The target is a phytanoyl-CoA dioxygenase from Actinomycetes, possibly a single domain of the full protein.

Target sequence: MATVTFLDETVSGERRDGLALAGLPDALTARELIRLRVREEVARHNAAPYGRFAGLVQPEEPQPGWLRRLDWERQADIAERAFLRNGFFMLAGDRQIEELDELVDLTGDPELVFIKLVPLVGG

The site spans a strand and loop from Glu9 to Gly13, a helix end and loop from Phe83 to Gly87, strand residues Phe89, Leu91 and Ile115, and loops carrying Gln96 to Glu99, Leu117 and Val118.

Starting minibinder, 68 residues: MSLVEEFVLEVARENGIEFRSERELEMMEEALENVLDVMEEGKLSEDDVIERMITIMGLLARRVRRRQ

Co-folded model of the target and the binder:
């Protein structure tokens, strides 16, 4: 059983506190990690949906303030496309995770750093 | 061509990076503008900006080369 901590980093190198997920297998693909992160972020948002979504990517459609719940699978699909379009980079320690299907070793309870280059919106 | 665009293209050329879309170039230019803003606030030196942009461009280069 492994724990992963997701950290965000600005282009200038400032890091922010992250989201941790416990109880994971010893390895998962980058795709699975992105989707798990997004699922947890959406679940937290939907439990109290009173503001802008603070997750990895914003919803594709402009959302008036009255449409507050998000579909996590749709958000996860947006995040996968953003990764493929270089909207963010993923690092495990000093190693860049370069492909969605790349297997990531979780046995060291790693920190996964996401560097977002631009505001991430689906498209 | 802006100075930001010239810098990004020069670093790309020096490191063998080939942008596959105008979107990727625009994203690097936007990233540089954001890092320069942090420098102008006094939080980064000019050397820090250069080092950071080389790091960011290197991350992109690994993605672009593998797809080619």
């Amino acid at each position: 059983m492994a724990t992963v901590t997701f950290l965000d980093e600005t282009v200038s190198g400032e890091r922010r506190d992250g989201l941790a997920l416990a109880g994971l297998p010893d390895a998962l693909t980058a795709r699975e990690l992105i989707r798990l992160r997004v699922r947890e972020e959406v679940a937290r948002h939907n439990a109290a949906p009173y503001g802008r979504f603070a997750g990895l990517v914003q919803p594709e459609e402009p959302q008036p303030g009255w449409l507050r719940r998000l579909d996590w699978e749709r958000q996860a699909d947006i995040a996968e496309r953003a990764f493929l379009r270089n909207g963010f980079f993923m690092l495990a320690g000093d190693r860049q995770i370069e492909e969605l299907d790349e297997l990531v070793d979780l046995t060291g309870d790693p920190e996964l750093v996401f560097i977002k280059l631009v505001p991430l919106v689906g498209g | 061509m802006s100075l930001v665009e010239e810098f990004v293209l020069e670093v790309a050329r020096e490191n063998g990076i080939e942008f596959r879309s105008e979107r990727e170039l625009e994203m690097m230019e936007e990233a540089l503008e954001n890092v320069l803003d942090v420098m102008e606030e006094g939080k980064l030196s000019e050397d820090d900006v250069i080092e950071r942009m080389i790091t960011i461009m290197g991350l992109l280069a690994r993605r672009v080369r593998r797809r080619q």

The binder meets this site with its second and third helices. All structures and changes in binding described here are computed, and none is confirmed by measurement. Each variant is built on, and compared with, the best design so far, called the template.

## Variant 1: R66A/R67Q

Versus the starting design, R66A/R67Q is predicted to bind better. Both mutations lie at the end of helix 3. Binder Arg66 forms a salt bridge with target Glu98, whereas alanine only grazes Glu98 and Glu99. Gln67 keeps the arginine's hydrogen bond to the target's Leu84 backbone and adds one to Asn86.

The salt bridge appears dispensable, and a neutral amide may suit the polar edge around Asn86, though the two effects cannot be separated. This variant becomes the template.

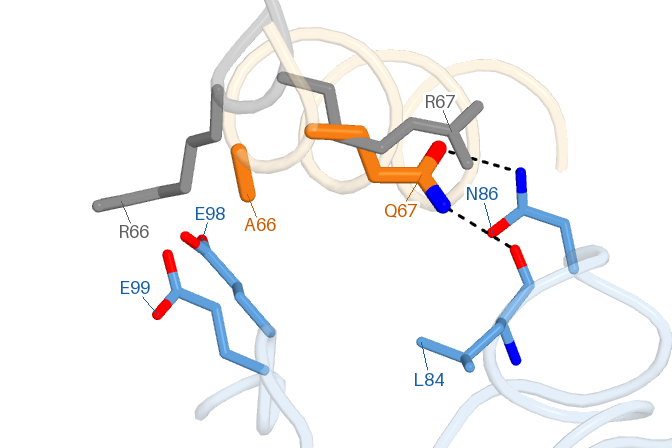
R67Q and R66A beside target Leu84, Asn86, Glu98 and Glu99, with old side chains in gray, new ones in orange and target residues in blue. The close-ups each come from a single predicted structure, whose polar contacts are dashed; only those that persist from model to model count as bonds in the text.

## Variant 2: L60M/R63K

L60M/R63K is modelled as a better binder than the template. In helix 3, Met60 rests against target Asn86 and Phe89, as leucine does. Lys63 gives up the arginine's hydrogen bond to the Glu98 backbone, but still bonds to Asn86 and the Phe83 backbone and lies against Phe83, Phe89 and Glu98. Binder Ala31 and Ala66 gain contact with target Val11 and Glu98, respectively.

Flexible, unbranched side chains may settle more easily around the phenylalanines, with lysine retaining a positive charge near Glu98. Both mutations are carried forward.

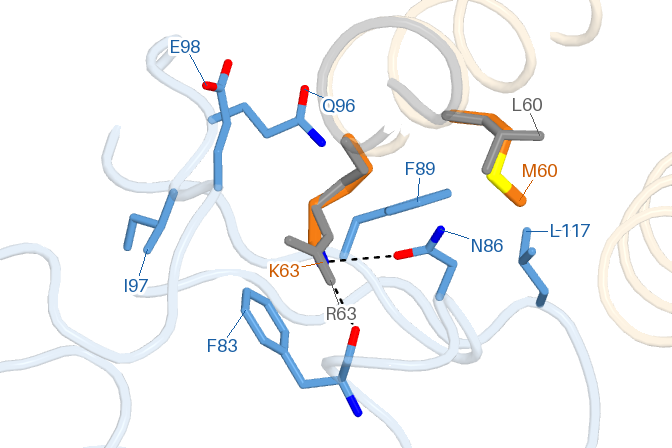
R63K and L60M with target Phe83, Asn86, Phe89, Gln96 and Glu98 among the surrounding residues.

## Variant 3: R52F/K63Y

With R52F/K63Y, interaction with the target is predicted to be strongly disfavoured. The variant cannot be placed reliably, so only the old contacts are informative. Binder Arg52, in helix 3, forms a salt bridge with target Glu9 and hydrogen bonds to the Thr10 and Val11 backbone. Phenylalanine can do neither. Tyrosine at 63 removes another positive charge and puts a rigid ring where lysine fits among several target residues. Either change could be responsible, and the template stays.

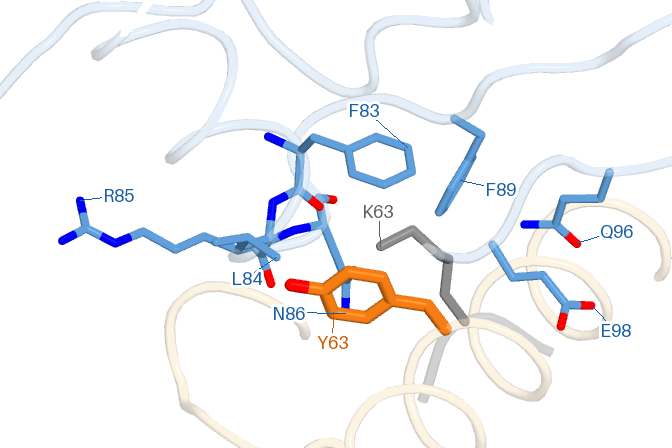
K63Y laid onto the template's pose, near target Phe83, Asn86, Phe89 and Glu98.

## Variant 4: A31L/G58K

Against the template, A31L/G58K is predicted to bind worse. Binder Ala31, in helix 2, touches target Val11 and Leu117, but leucine keeps only Val11. Binder Met28 also loses Leu117, while Ile56 gains it. In helix 3, Gly58 skims target Gln96, and lysine there finds no lasting partner.

The larger residue at 31 may disturb a close hydrophobic fit, although the lysine could contribute too. Neither mutation is kept.

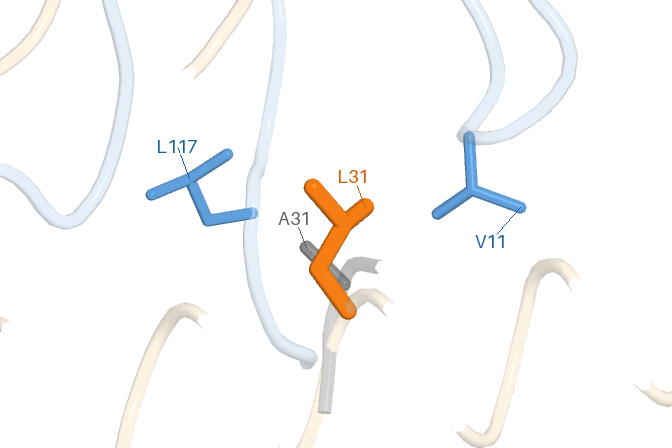
A31L beside target Val11 and Leu117.

## Variant 5: E24I/L59A

E24I/L59A comes out as a far worse binder in the prediction, with no dependable placement on the target. In the template, Glu24 of helix 2 hydrogen bonds to target Asn86, which an isoleucine side chain cannot do. Binder Leu59 covers target Phe89 and Gln96, and its backbone bonds to Gln96. Alanine keeps that backbone but would probably leave the aromatic surface poorly covered. The two losses cannot be weighed separately, and the template is unchanged.

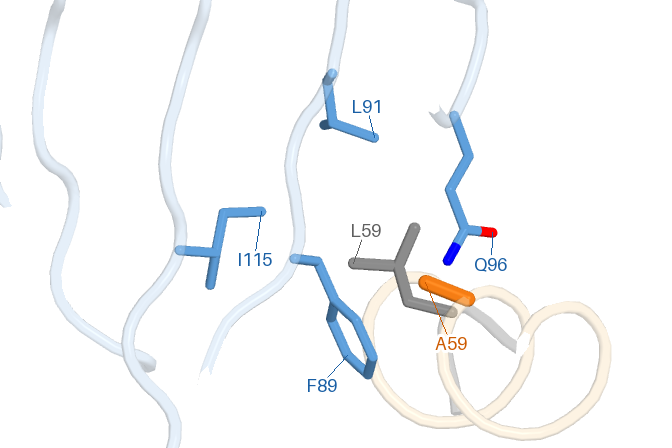
L59A facing target Phe89, Leu91, Gln96 and Ile115.

## Variant 6: R23Q/V64L

Under R23Q/V64L, the modelled interaction is favoured. Both positions are peripheral. Binder Arg23, in helix 2, just reaches target Val118, and glutamine has no persistent contact. Position 64, in helix 3, only brushes target Asn86 as either valine or leucine. Elsewhere, binder Met27 gains Asn86, while Met28 loses Leu117 and Ala31 loses Val11.

These contacts do not clearly explain the gain, though leucine generally supports a helix better than valine. The pair joins the template.

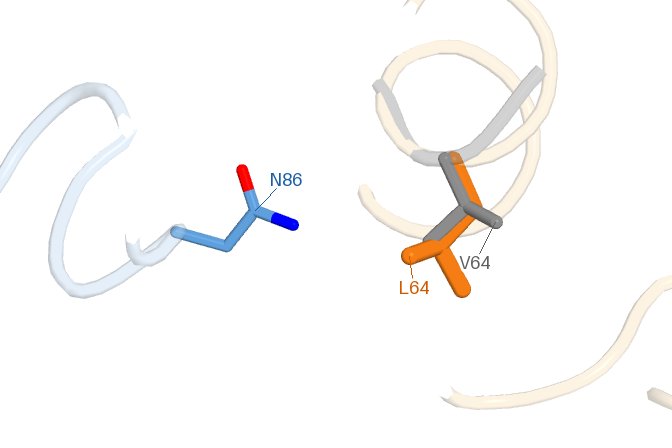
V64L near target Asn86.

## Variant 7: M27E/K63N

Compared with the template, M27E/K63N is predicted to bind far worse. Binder Met27, in helix 2, spreads across target Asn86, Gly87, Leu117 and Val118, while glutamate makes only glancing contact with Asn86. Asn63 hydrogen bonds to target Asn86 and Gln96 and still touches Phe89, but loses Phe83 and Glu98.

A carboxylate probably suits the largely nonpolar patch at 27 poorly, and asparagine seems too short to span the lysine's site. The template stays.

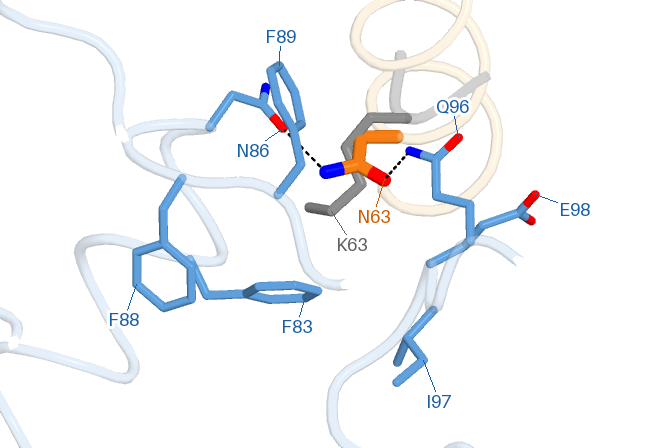
K63N among target residues including Phe83, Asn86, Phe89, Gln96 and Glu98.

## Variant 8: M27E/L59M

The prediction marks M27E/L59M as a much worse binder. Glu27 again gives up the methionine's patch, now only grazing target Arg85. Binder Glu24 and Gln67 both lose their hydrogen bonds to target Asn86. Met59 preserves the leucine's contacts with target Phe89 and Gln96 and also reaches Ile115.

Since the lost contacts cluster around Asn86 and the old Met27 site, M27E is the likelier cause. The variant is set aside.

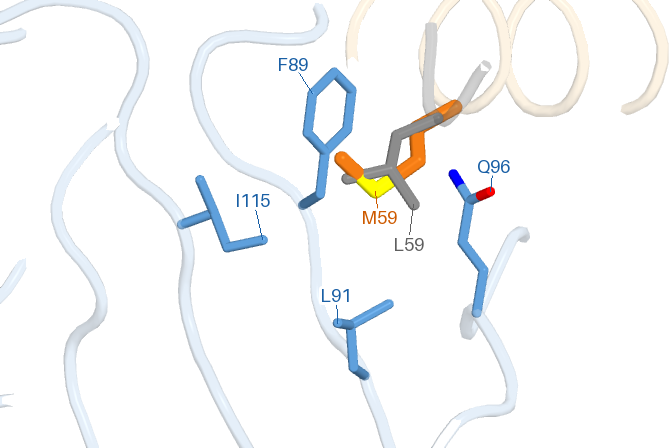
L59M against target Phe89, Leu91, Gln96 and Ile115.

## Variant 9: M27E/I50T

With M27E/I50T, computed binding is strongly disfavoured. Glu27 holds no consistent contact with the target, and binder Lys63 no longer rests against Asn86. Position 50, in helix 3, is off the interface as either isoleucine or threonine. New contacts from binder Leu44 to target Ser12 and from Ile56 to Leu117 do not compensate.

The recurring loss implicates Glu27, although I50T could affect the binder's own fold. The template is retained.

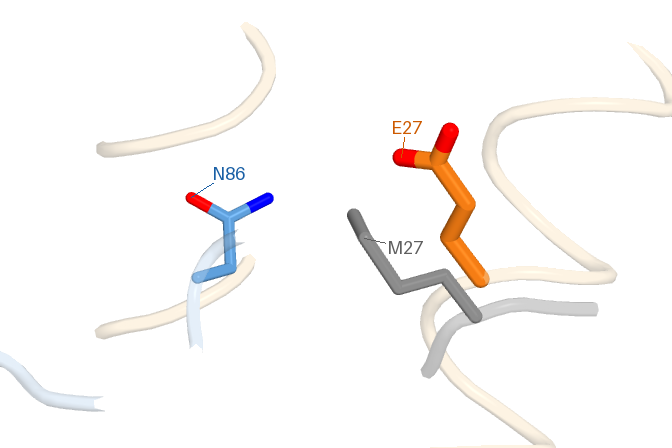
M27E near target Asn86, with the old binder laid onto the new pose.

## Variant 10: T55E/L59M

Versus the template, T55E/L59M is predicted to bind about equally well. Position 55, in helix 3, has no stable target contact before or after. Met59 again keeps target Phe89 and Gln96 and adds Ile115, while binder Ala66 loses Glu98.

Methionine thus appears an acceptable substitute for Leu59, which strengthens the case against M27E in variant 8. The extra reach brings no evident gain, and the template stays.

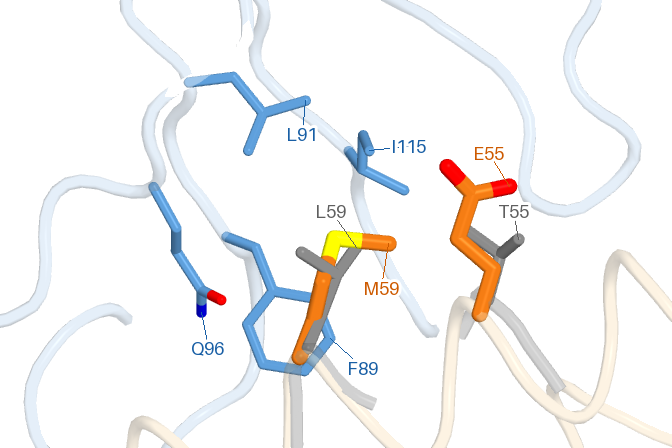
L59M and T55E with target Phe89, Leu91, Gln96 and Ile115.

## Variant 11: A31Q/V38I

A31Q/V38I is modelled as a far worse binder. Both mutations are in helix 2. Gln31 touches target Leu117, as alanine does, but Ile38 loses the valine's contact with Ser12 and only skims Val11. Further away, binder Arg20 loses its hydrogen bond to the target's Leu84 backbone, and Glu24 and Met27 both let go of Asn86.

Added bulk on this face may shift the whole helix. That would fit A31L as well, but neither position is tested alone. Both mutations are dropped.

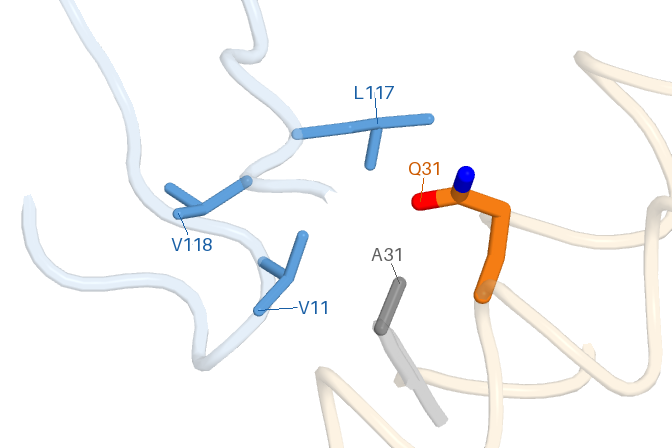
A31Q beside target Val11, Leu117 and Val118.

## Variant 12: M27E/M39L

Under M27E/M39L, the predicted interaction is disfavoured. Glu27 is again disengaged, and binder Arg20, Glu24 and Ala31 lose target Leu84, Asn86 and Leu117, respectively. Leu39, in helix 2, reaches target Val11 and Ser12 where methionine has no regular contact. Binder Arg62 also gains a salt bridge with target Glu98.

These additions may explain why the drop is smaller than in the other M27E variants. The template still stands.

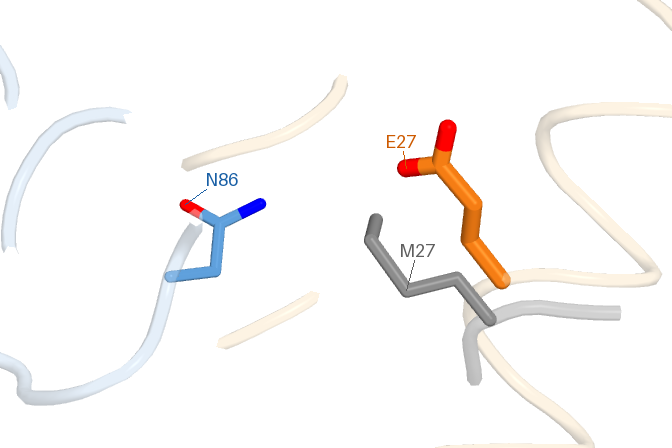
M27E and target Asn86, with the old binder superposed on the new pose.

## Variant 13: M27L/G58H

Relative to the template, M27L/G58H is expected to bind about as well. Leu27 keeps target Leu117 and Val118 but not Asn86 or Gly87. His58 makes no lasting contact, where glycine skims target Gln96. Contact with target Val11 is lost by binder Arg52 and gained by Ile56.

Set beside the glutamate variants, this suggests that hydrophobic cover of Leu117 and Val118 is the main job of position 27. The template is not replaced.

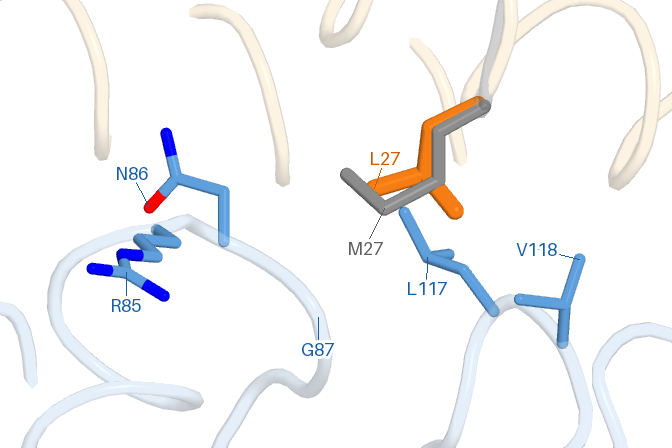
M27L with target Arg85, Asn86, Gly87, Leu117 and Val118.

## Variant 14: R52S/L64I

R52S/L64I is computed to be a much worse binder, and no trustworthy complex emerges. Serine at 52 is uncharged and probably too short to bridge target Glu9 and the Thr10 and Val11 backbone as arginine does. Binder Leu64 has only marginal contact with target Asn86, so R52S is the stronger suspect, although the branched isoleucine could weaken helix 3. Neither mutation is carried forward.

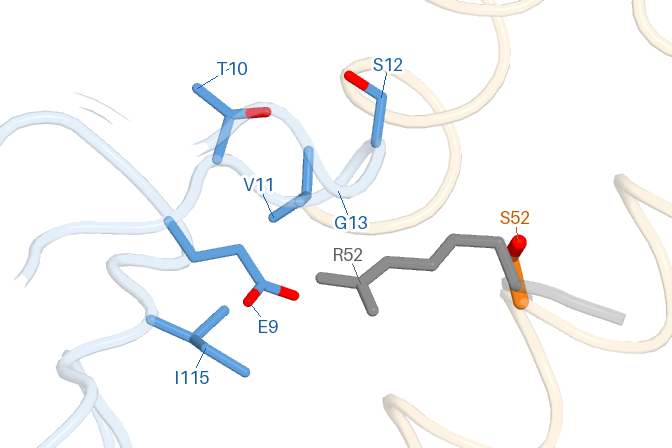
R52S laid onto the template's pose, beside target Glu9 to Gly13 and Ile115.

## Variant 15: L44D/R52K

With L44D/R52K, modelled binding is heavily disfavoured. Binder position 44, in a loop, only brushes target Ser12 as either residue. Lys52 retains the salt bridge to target Glu9 and contact with Val11, but loses Ser12 and the backbone hydrogen bonds. Binder Arg20, Glu24 and Met27 also lose their hold on target Leu84 and Asn86.

Charge alone seems insufficient at 52, where arginine's broad guanidinium group can bond to several partners at once. Asp44 may share the blame. The template stays.

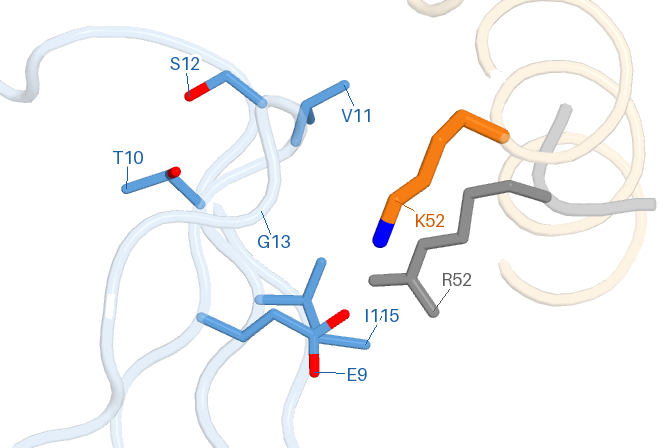
R52K facing target Glu9 to Gly13 and Ile115.

## Variant 16: V38T/R65K

Versus the template, V38T/R65K is predicted to bind about equally well. Threonine is close to valine in size and shape, and at binder position 38 it keeps the contact with target Ser12. Position 65, in helix 3, stays clear of the target as either arginine or lysine. Shape may matter more than polarity at 38, consistent with the larger isoleucine losing Ser12. The template is kept.

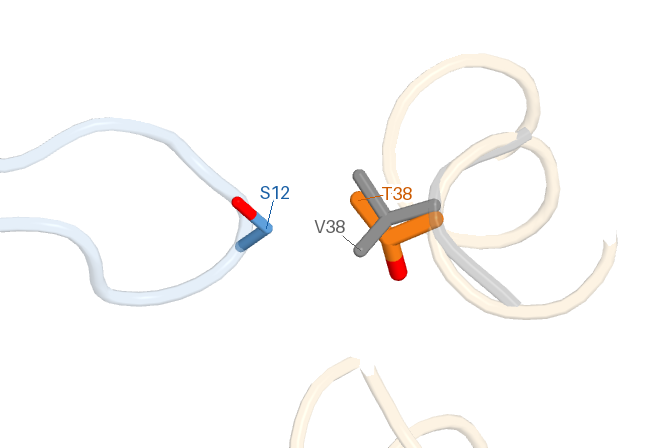
V38T beside target Ser12.

## The final design

The best design is variant 6, which carries R23Q/L60M/R63K/V64L/R66A/R67Q. It is predicted to bind far better than the start, and its interface is modelled with confidence.

Final sequence: MSLVEEFVLEVARENGIEFRSEQELEMMEEALENVLDVMEEGKLSEDDVIERMITIMGLMARKLRAQQ

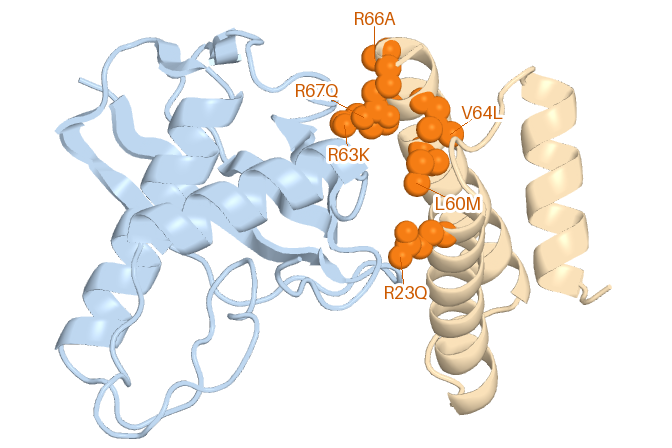
The final complex, with the target in pale blue, the binder in pale orange and side chains that differ from the start as orange spheres.

## What the target wants

Every mutation is tested in a pair, so individual preferences remain inferences. The predictions favour arginine at binder position 52, engaging target Glu9 and the neighbouring backbone. They favour hydrophobic side chains over the target's nonpolar patches: methionine or leucine at 27 for Leu117 and Val118, and leucine or methionine at 59, alongside Met60, for Phe89.

Around target Phe83 to Asn86, the favoured arrangement is a hydrogen-bond network from binder Arg20, Glu24, Lys63 and Gln67, with the long, positive Lys63 also reaching Glu98. Helix 2 fares best with alanine at 31 and valine or threonine at 38. A salt bridge from position 66 appears unnecessary.

The predictions argue most consistently against glutamate at 27 and against replacing Arg52, even with lysine. With less certainty, they also disfavour tyrosine or asparagine at 63, alanine at 59, isoleucine at 24, and added bulk at 31 or 38.